# Antibody mutations at the interface with a PcfK-like protein

Target, PcfK-like protein: MIDKAIAKLTEEMMKTDDPAIRAIEEHLTKRCTSIAVAEKLLDPEKTLKGALDAMRTEAKKRIINGVGVIPPDEGFRIVEGYFGISEIKETKQEQDNINVLDLI

Starting antibody Fv, with heavy and light chains each numbered sequentially: VH: QVQLVQSGAEVKKPGSSVKVSCKASGYTFFLYFIHWVRQAPGQGLEWIGWIIPELDLLEYNEKFKGKATITADESTNTAYMELSSLRSEDTAVYYCARQPIFGYPKYWGQGTLVTVSS VL: DIQMTQSPSTLSASVGDRVTITCRSSQSIDYGDYGNLLEWYQQKPGKAPKLLIYKASTLQSGVPARFSGSGSGTEFTLTISSLQPDDFATYYCFQSYNTPATFGQGTKVEVK

Computed backbone of the complex, before any changes:
């Protein structure tokens, strides 16, 4: 199941040159360490583009309300909320996600 | 990797205007701020304003309203800042900086020296 | 408007010294779940600023571990644990969460 979820994400990423999609895919691949996460990522109605659009929608809302800076980890929290995995416990911390956000 | 390349140095007379360009390369434009920042000779950094081209939103430091006009052309990945009614105190290096909306201003142009003298 | 005040304005130091620069904001920049949204920049003559630290304490990728940031609310510190020749520069704190975005006036670290 984990391998299937990662394969789905990688296949979606390979259809585009968008650095934001690549950053989201890399984050979710590192996040996908359990069957519970994998089941959520395999939802056929959820896509990497849908996650990016969720980030855009939330960013626009916060900027209109006077927020000038949104931290990089908040972007990935929005992505995890989109897939429904934000409440699932992670077994290790991902410090390298900061480097990937240089592309977003 | 993003690179920001600004237009070359300008020498202008008082009362004229100047338009500085800032072209991004390295990947497609998407949700980001473009900031403009100035640094007068021997002085600190001063924020002029920002634009978010995709959202058609912009904000100016009140000090620069009426002096600076910030625009962007998404088709060429280029942001612009025009300074009007130039005076000698407008002499400075002008920087553009790109900030992902979920990030910090980490990509900076090389700076454009604008010199205003008679 | 949020005013950012750095101290000292100029600091003379030798290679190997521990260097501390402070930045004080006129109002809190602690934004709860967002954290303390303060950046530190390094600038050398004729060069664009370089991001060192964001969220008050997180090192930007590629920045040497001798740099660290701390603080919360209205008071923040940039520390260089053992000054290197490459570290002689001017340092700025910056906030942009509330517009207008504002820099501190800068701290020049120079050779003693």
């Amino acid at each position: 199941m984990i391998d299937k979820a990662i394969a789905k994400l990688t296949e979606e990423m390979m259809k585009t040159d968008d650095p934001a999609i690549r950053a989201i895919e890399e984050h979710l691949t590192k996040r996908c360490t359990s069957i519970a996460v994998a089941e959520k990522l395999l939802d056929p109605e959820k896509t990497l583009k849908g996650a990016l659009d969720a980030m855009r929608t939330e960013a626009k809302k916060r900027i209109i309300n006077g927020v000038g800076v949104i931290p990089p980890d908040e972007g990935f929290r929005i992505v995890e909320g989109y897939f429904g995995i934000s409440e699932i416990k992670e077994t290790k911390q991902e410090q390298d996600n900061i480097n990937v956000l240089d592309l977003i | 990797q993003v690179q920001l390349v600004q237009s070359g140095a300008e020498v202008k007379k008082p009362g004229s205007s100047v338009k500085v360009s800032c072209k991004a390369s390295g990947y497609t434009f998407f949700l980001y701020f473009i900031h403009w920042v100035r640094q007068a000779p021997g002085q600190g950094l001063e924020w002029i304003g920002w634009i978010i081209p995709e959202l058609d939103l912009l904000e100016y430091n009140e000090k620069f309203k009426g002096k600076a006009t910030i625009t962007a052309d998404e088709s060429t990945n280029t942001a612009y800042m025009e300074l009007s009614s130039l005076r000698s105190e407008d002499t400075a290096v002008y920087y553009c900086a790109r900030q992902p909306i979920f990030g910090y201003p980490k990509y900076w142009g090389q700076g454009t020296l604008v010199t205003v003298s008679s | 408007d949020i005013q950012m005040t750095q101290s000292p304005s100029t600091l003379s130091a030798s290679v190997g010294d521990r260097v501390t620069i402070t930045c004080r904001s006129s109002q809190s920049i602690d934004y709860g779940d967002y954290g303390n949204l303060l950046e530190w920049y390094q600038q050398k003559p004729g060069k664009a600023p370089k991001l060192l630290i964001y969220k008050a304490s997180t090192l930007q990728s590629g920045v040497p571990a001798r740099f660290s940031g701390s603080g919360s609310g209205t008071e923040f510190t940039l520390t260089i644990s053992s000054l290197q020749p490459d570290d002689f520069a001017t340092y700025y704190c910056f906030q942009s969460y509330n517009t207008p975005a504002t820099f501190g006036q800068g701290t020049k670290v120079e050779v003693k």

All structures and binding effects here are computed predictions, not experimental measurements.

## 1. Light Y97M

The predicted affinity conferred by light Y97M exceeds that of the starting design. In CDR-L3, light Tyr97 lies against target Val67 and Val69 and forms a backbone hydrogen bond with Gly68. Methionine gives up that bond but touches all three residues, while heavy Gln99 gains a hydrogen bond to the Gly68 backbone and light Leu37 reaches Val69. A flexible, nonpolar chain probably follows this target loop more closely than a rigid ring. This variant becomes the current lead.

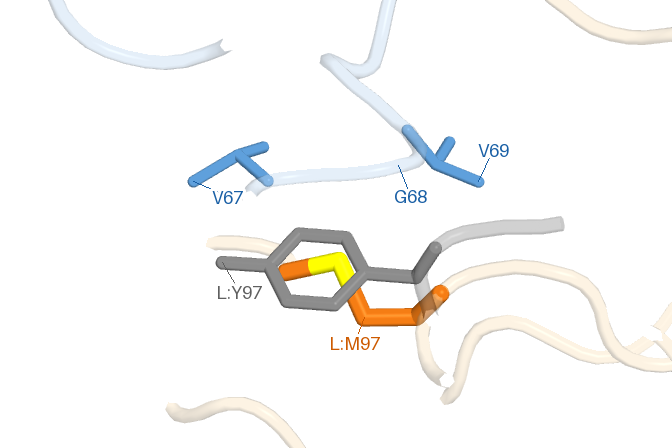
Light Y97M beside target Val67, Gly68 and Val69, with the old side chain gray, the new one orange and target residues blue. Dashes in these pictures mark polar contacts in a single prediction; the text counts only contacts that most of the models share.

## 2. Light M97L

Introducing light M97L is predicted to decrease affinity sharply. Methionine rests along target Val67 to Val69, but with leucine the model finds no reliable binding arrangement. Both are hydrophobic and similar in size, so shape is the likely issue: leucine's forked tip may fit less easily than a slender chain or tyrosine's flat ring. Light Met97 stays.

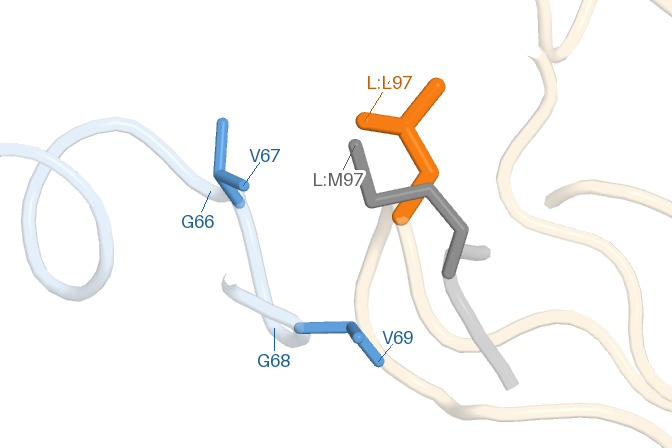
Light M97L with target Gly66, Val67, Gly68 and Val69.

## 3. Light K55N

Under light K55N, the modelled interface becomes much weaker. Light Lys55, in CDR-L2, forms a salt bridge with target Asp73, and the asparagine variant cannot be placed on the target with confidence. Asparagine is shorter and neutral, so lost reach and charge are plausible causes. The lysine is kept.

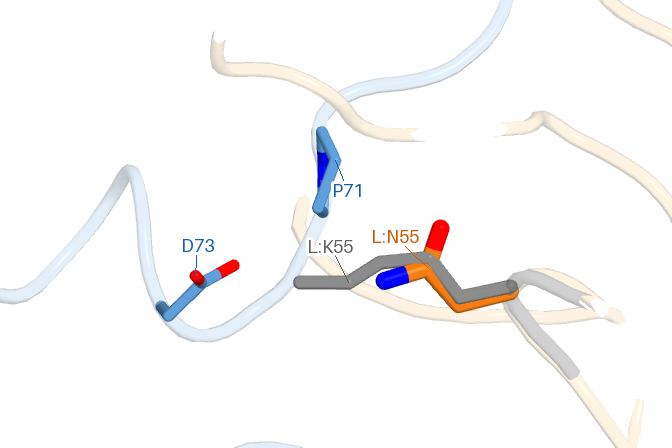
Light K55N, overlaid on the earlier design's pose, with target Pro71 and Asp73.

## 4. Heavy Y27M

I'd call heavy Y27M roughly neutral for predicted binding. In the current lead, this CDR-H1 tyrosine touches target Leu103 and Ile104 and hydrogen-bonds to the Leu103 backbone. Methionine contacts target Pro19 instead. One nonpolar patch seems able to substitute for another here, and the current lead keeps its tyrosine.

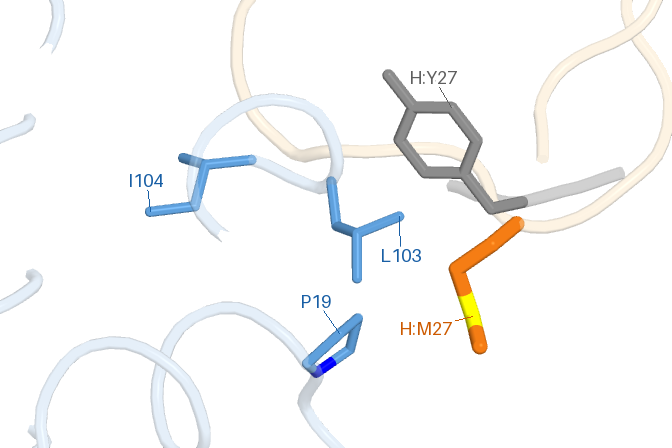
Heavy Y27M with target Pro19, Leu103 and Ile104.

## 5. Heavy G103N

When heavy G103N is applied, the model expects contact with the target to weaken greatly. Heavy Gly103, in CDR-H3, makes a backbone hydrogen bond with target Ile70, whereas asparagine yields no dependable complex. Glycine permits close approach and unusual backbone angles, and this pairing may need either. The glycine remains.

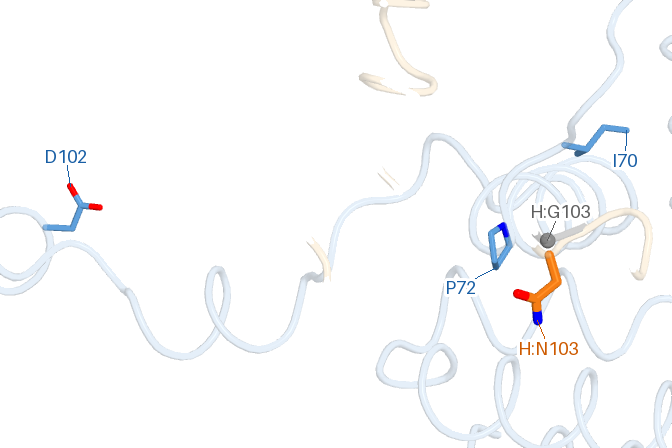
Heavy G103N with target Ile70, Pro72 and Asp102.

## 6. Heavy I101V

The computed affinity conferred by heavy I101V surpasses that of the current lead. In CDR-H3, isoleucine touches Ala59 and Ile63 on a target helix, while valine, one carbon smaller, touches only Ile63. Losing a contact does not explain a gain, though a smaller side chain might let the loop settle more comfortably. This variant, which also carries light Met97, becomes the current lead.

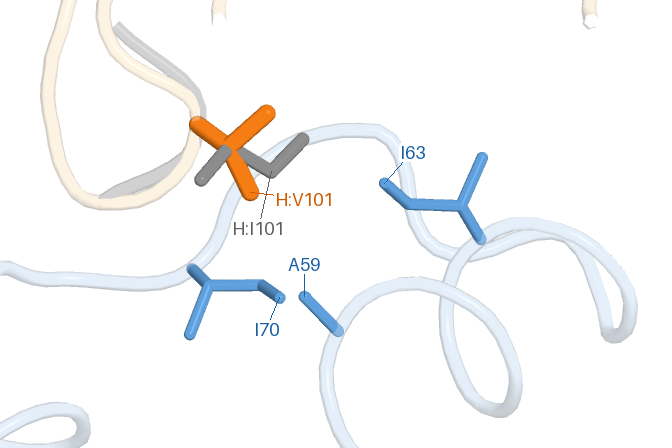
Heavy I101V with target Ala59, Ile63 and Ile70.

## 7. Heavy F102T

Introducing heavy F102T lowers predicted affinity drastically. This CDR-H3 phenylalanine sits among target Met55, Ala59, Ile70, Gly75 and Ile78, a nonpolar pocket lined by helices and the loop between them. With threonine, the position of the antibody on the target becomes uncertain. A small, polar side chain presumably cannot fill the pocket, which suggests that the ring is an anchor. Heavy Phe102 is retained.

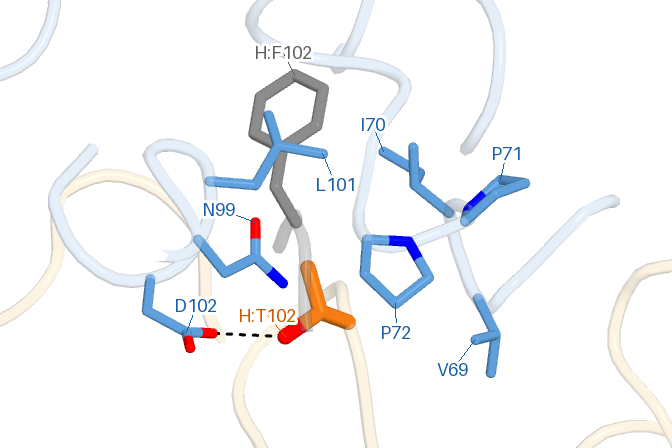
Heavy F102T with target residues including Val69, Ile70, Pro71 and Pro72.

## 8. Light D33N

Under light D33N, the predicted interface is about as strong as before. Aspartate and asparagine at this CDR-L1 position both only graze target Arg77. Removing a negative charge near an arginine could be costly, but these two seem too loosely associated for it to matter. The current lead is unchanged.

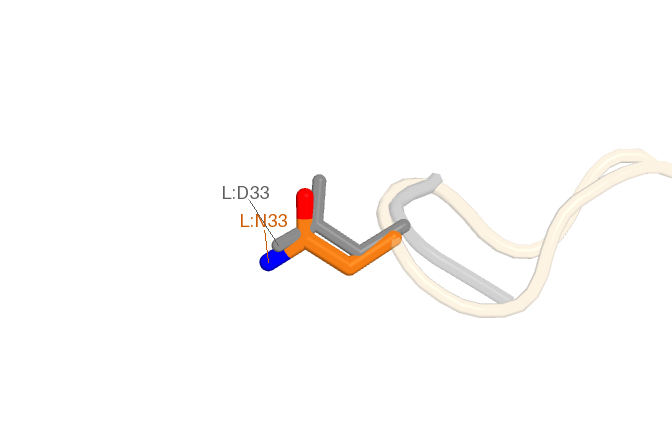
Light D33N, with no target residue near enough to be drawn.

## 9. Light L37T

I'd rate light L37T as about even with the current lead in modelled binding. Leucine in this CDR-L1 position leans on target Val69, and threonine does the same. Its methyl group apparently supplies enough nonpolar surface for this modest role. With no clear gain, leucine stays.

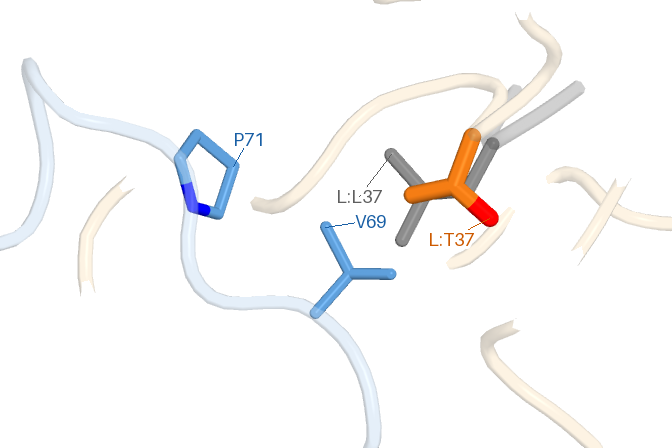
Light L37T with target Val69 and Pro71.

## 10. Heavy Y104D

When heavy Y104D is applied, predicted binding weakens severely. The CDR-H3 tyrosine covers target Val69 and Pro72, but aspartate holds no lasting contact, and the antibody shifts. Heavy Leu57 gains target Lys60, yet heavy Phe33 loses Ile63, heavy Phe102 loses Ile78, and heavy Gln99 loses its bond to Gly68. A short, charged group is probably a poor cover for this nonpolar surface. The mutation is dropped.

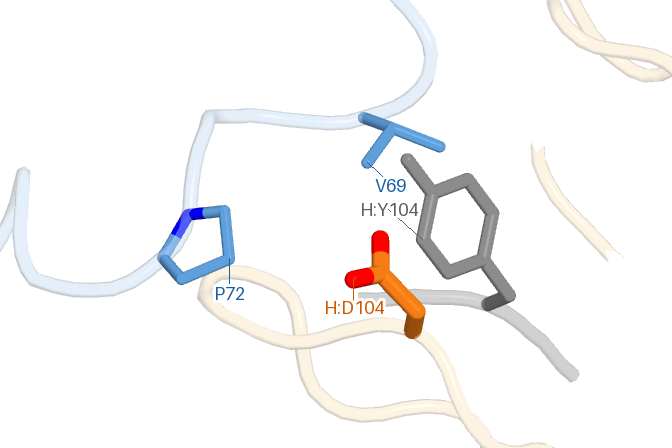
Heavy Y104D with target Val69 and Pro72, the old binder overlaid on the new pose.

## 11. Light L37F

The predicted affinity conferred by light L37F trails that of the current lead by a wide margin. Phenylalanine extends leucine's contact with target Val69 to Pro71 and Pro72. Heavy Val101 gains packing and a backbone bond with target Ile70, and heavy Leu57 reaches Lys60. However, heavy Tyr104 loses Val69 and heavy Gln99 loses its bond to Gly68. The ring may crowd its neighbors, so extra contact need not mean better fit. Leucine is kept.

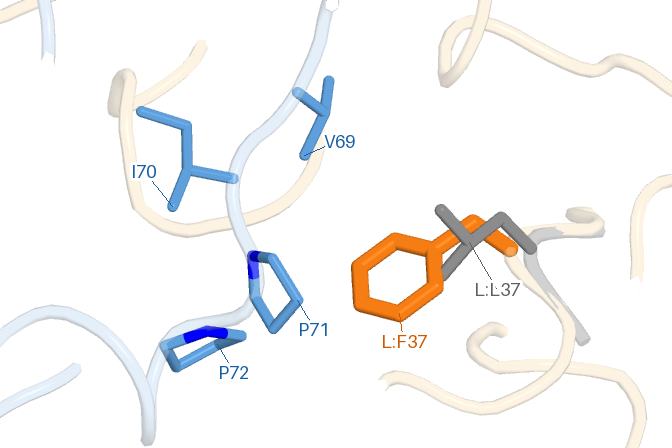
Light L37F with target Val69, Ile70, Pro71 and Pro72.

## 12. Light Y34K

Introducing light Y34K greatly reduces computed affinity. This CDR-L1 tyrosine hydrogen-bonds to target Arg62 and lies against Ile70, Pro71 and Glu74. Lysine keeps Pro71 and Glu74 but puts a positive charge near Arg62, and the bond from heavy Gln99 to target Gly68 disappears. Repulsion and the missing ring probably outweigh any attraction to Glu74. Light Tyr34 stays.

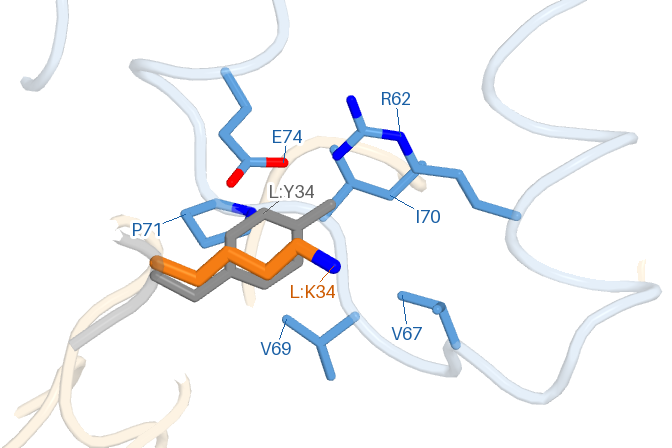
Light Y34K with target residues including Arg62, Ile70, Pro71 and Glu74.

## 13. Light S96L

Under light S96L, the interface is expected to become weaker. The CDR-L3 serine only brushes target Gly68 and Val69. Leucine presses on Val69, and heavy Val101 gains a backbone bond with target Ile70, but light Met97 loses its own hold on Val69. Leucine may simply compete with its neighbor for the same surface. The current lead stands.

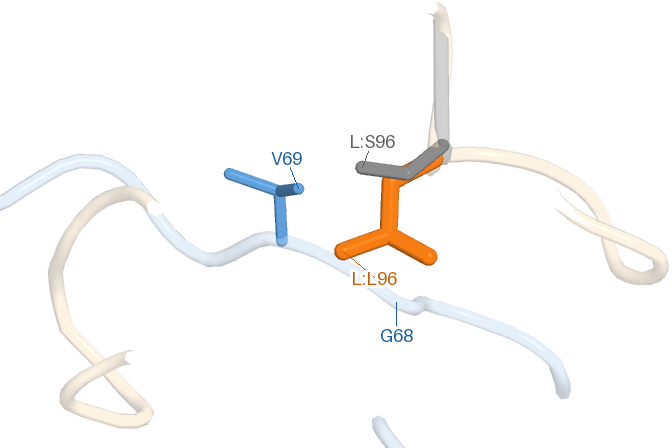
Light S96L with target Gly68 and Val69.

## 14. Light L37Y

I'd call light L37Y a heavy loss for predicted binding. Leucine contacts target Val69, while tyrosine leaves the model without a convincing complex. Since threonine is tolerated here and both aromatic residues fare badly, limited space is the likely constraint. The mutation is not carried forward.

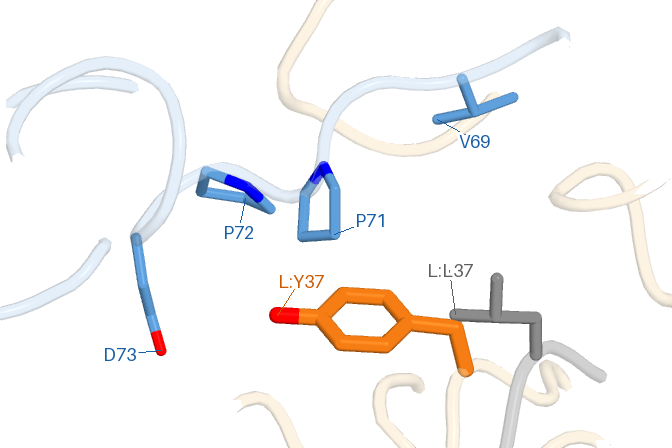
Light L37Y with target Val69, Pro71, Pro72 and Asp73.

## 15. Light S96F

When light S96F is applied, modelled binding strengthens. Where serine hardly meets the target loop, phenylalanine lies on Gly68 and makes a backbone hydrogen bond with Val69. Heavy Tyr27 regains packing and a hydrogen bond with target Leu103, and heavy Glu54 packs against Arg56.

The gain comes even though heavy Tyr104 leaves target Val69, and the hydrogen bonds from heavy Gln99 to Gly68 and from light Tyr34 to Arg62 are lost, so none of these appears essential. Glycine leaves its backbone exposed, which may suit a flat ring better than leucine's fork. This variant becomes the current lead.

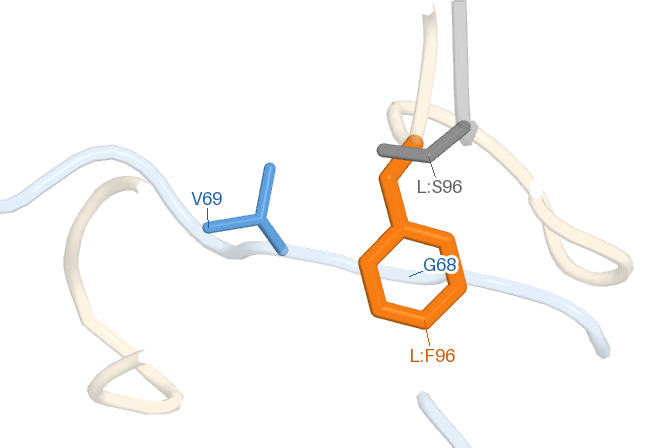
Light S96F with target Gly68 and Val69.

## 16. Light F96M

The predicted affinity conferred by light F96M falls far below that of the current lead. Methionine packs on target Val69, giving up phenylalanine's contact with Gly68 and its backbone bond. Light Tyr34 recovers its bond to target Arg62, but heavy Tyr27 loses Leu103 and heavy Phe29 loses Ile104. Both aliphatic residues tried here settle on Val69, which suggests that the ring's shape matters more than hydrophobicity alone. Phenylalanine stays.

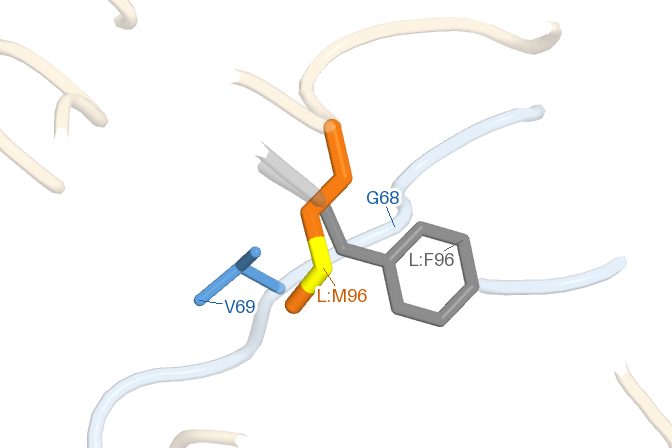
Light F96M with target Gly68 and Val69.

## 17. Heavy Y104G

Introducing heavy Y104G cuts expected affinity steeply. In the current lead the tyrosine rests on target Leu101, and glycine gives no trustworthy placement. Because aspartate also fares badly, the ring probably provides needed nonpolar bulk, and it may help hold CDR-H3 in shape. The tyrosine is retained.

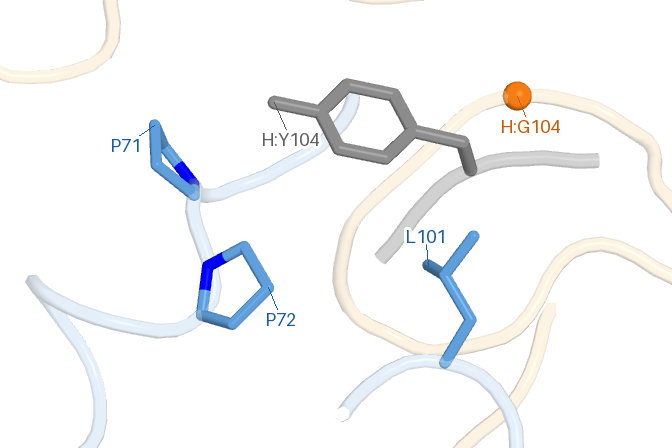
Heavy Y104G, overlaid on the earlier design's pose, with target Pro71, Pro72 and Leu101.

## What the predictions favor for this target

The best design overall is variant 15, which combines light Y97M, heavy I101V and light S96F. It is predicted to bind far better than the starting design, and its interface is modelled with confidence.

Final design: VH: QVQLVQSGAEVKKPGSSVKVSCKASGYTFFLYFIHWVRQAPGQGLEWIGWIIPELDLLEYNEKFKGKATITADESTNTAYMELSSLRSEDTAVYYCARQPVFGYPKYWGQGTLVTVSS VL: DIQMTQSPSTLSASVGDRVTITCRSSQSIDYGDYGNLLEWYQQKPGKAPKLLIYKASTLQSGVPARFSGSGSGTEFTLTISSLQPDDFATYYCFQFMNTPATFGQGTKVEVK

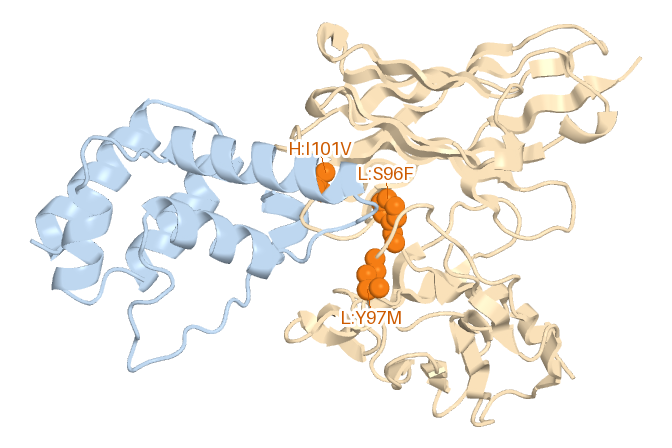
The whole final complex, with the target pale blue, the binder pale orange and side chains that differ from the start as orange spheres.

The predictions favor a binder that grips the target loop from Gly66 to Pro71 and fills the adjacent nonpolar pocket. Heavy Phe102 occupies that pocket, and backbone hydrogen bonds join heavy Val101 and Gly103 to target Ile70, light Phe96 to Val69, light Met97 to Gly68, and light Thr99 to Gly66. Around this core, heavy CDR-H1 and CDR-H2 cover the target helix from Leu52 to Ile64, with a salt bridge from heavy Glu54 to Arg56, although those contacts are untested by mutation.

On the heavy chain, the model prefers compact valine at 101, aromatic rings at 102 and 104, and glycine at 103. On the light chain, it prefers phenylalanine at 96, flexible methionine at 97, tyrosine at 34 and a modest side chain at 37. Light Lys55 is also worth keeping, even though its salt bridge is absent from the final model. Heavy 27 and light 33 tolerate the changes tried.

The predictions argue against small replacements for the CDR-H3 rings, added bulk at heavy 103, aromatics at light 37, leucine at light 97, leucine or methionine at light 96, and positive charge near target Arg62. Throughout, the fit of a side chain appears to matter more than how much of the target it touches.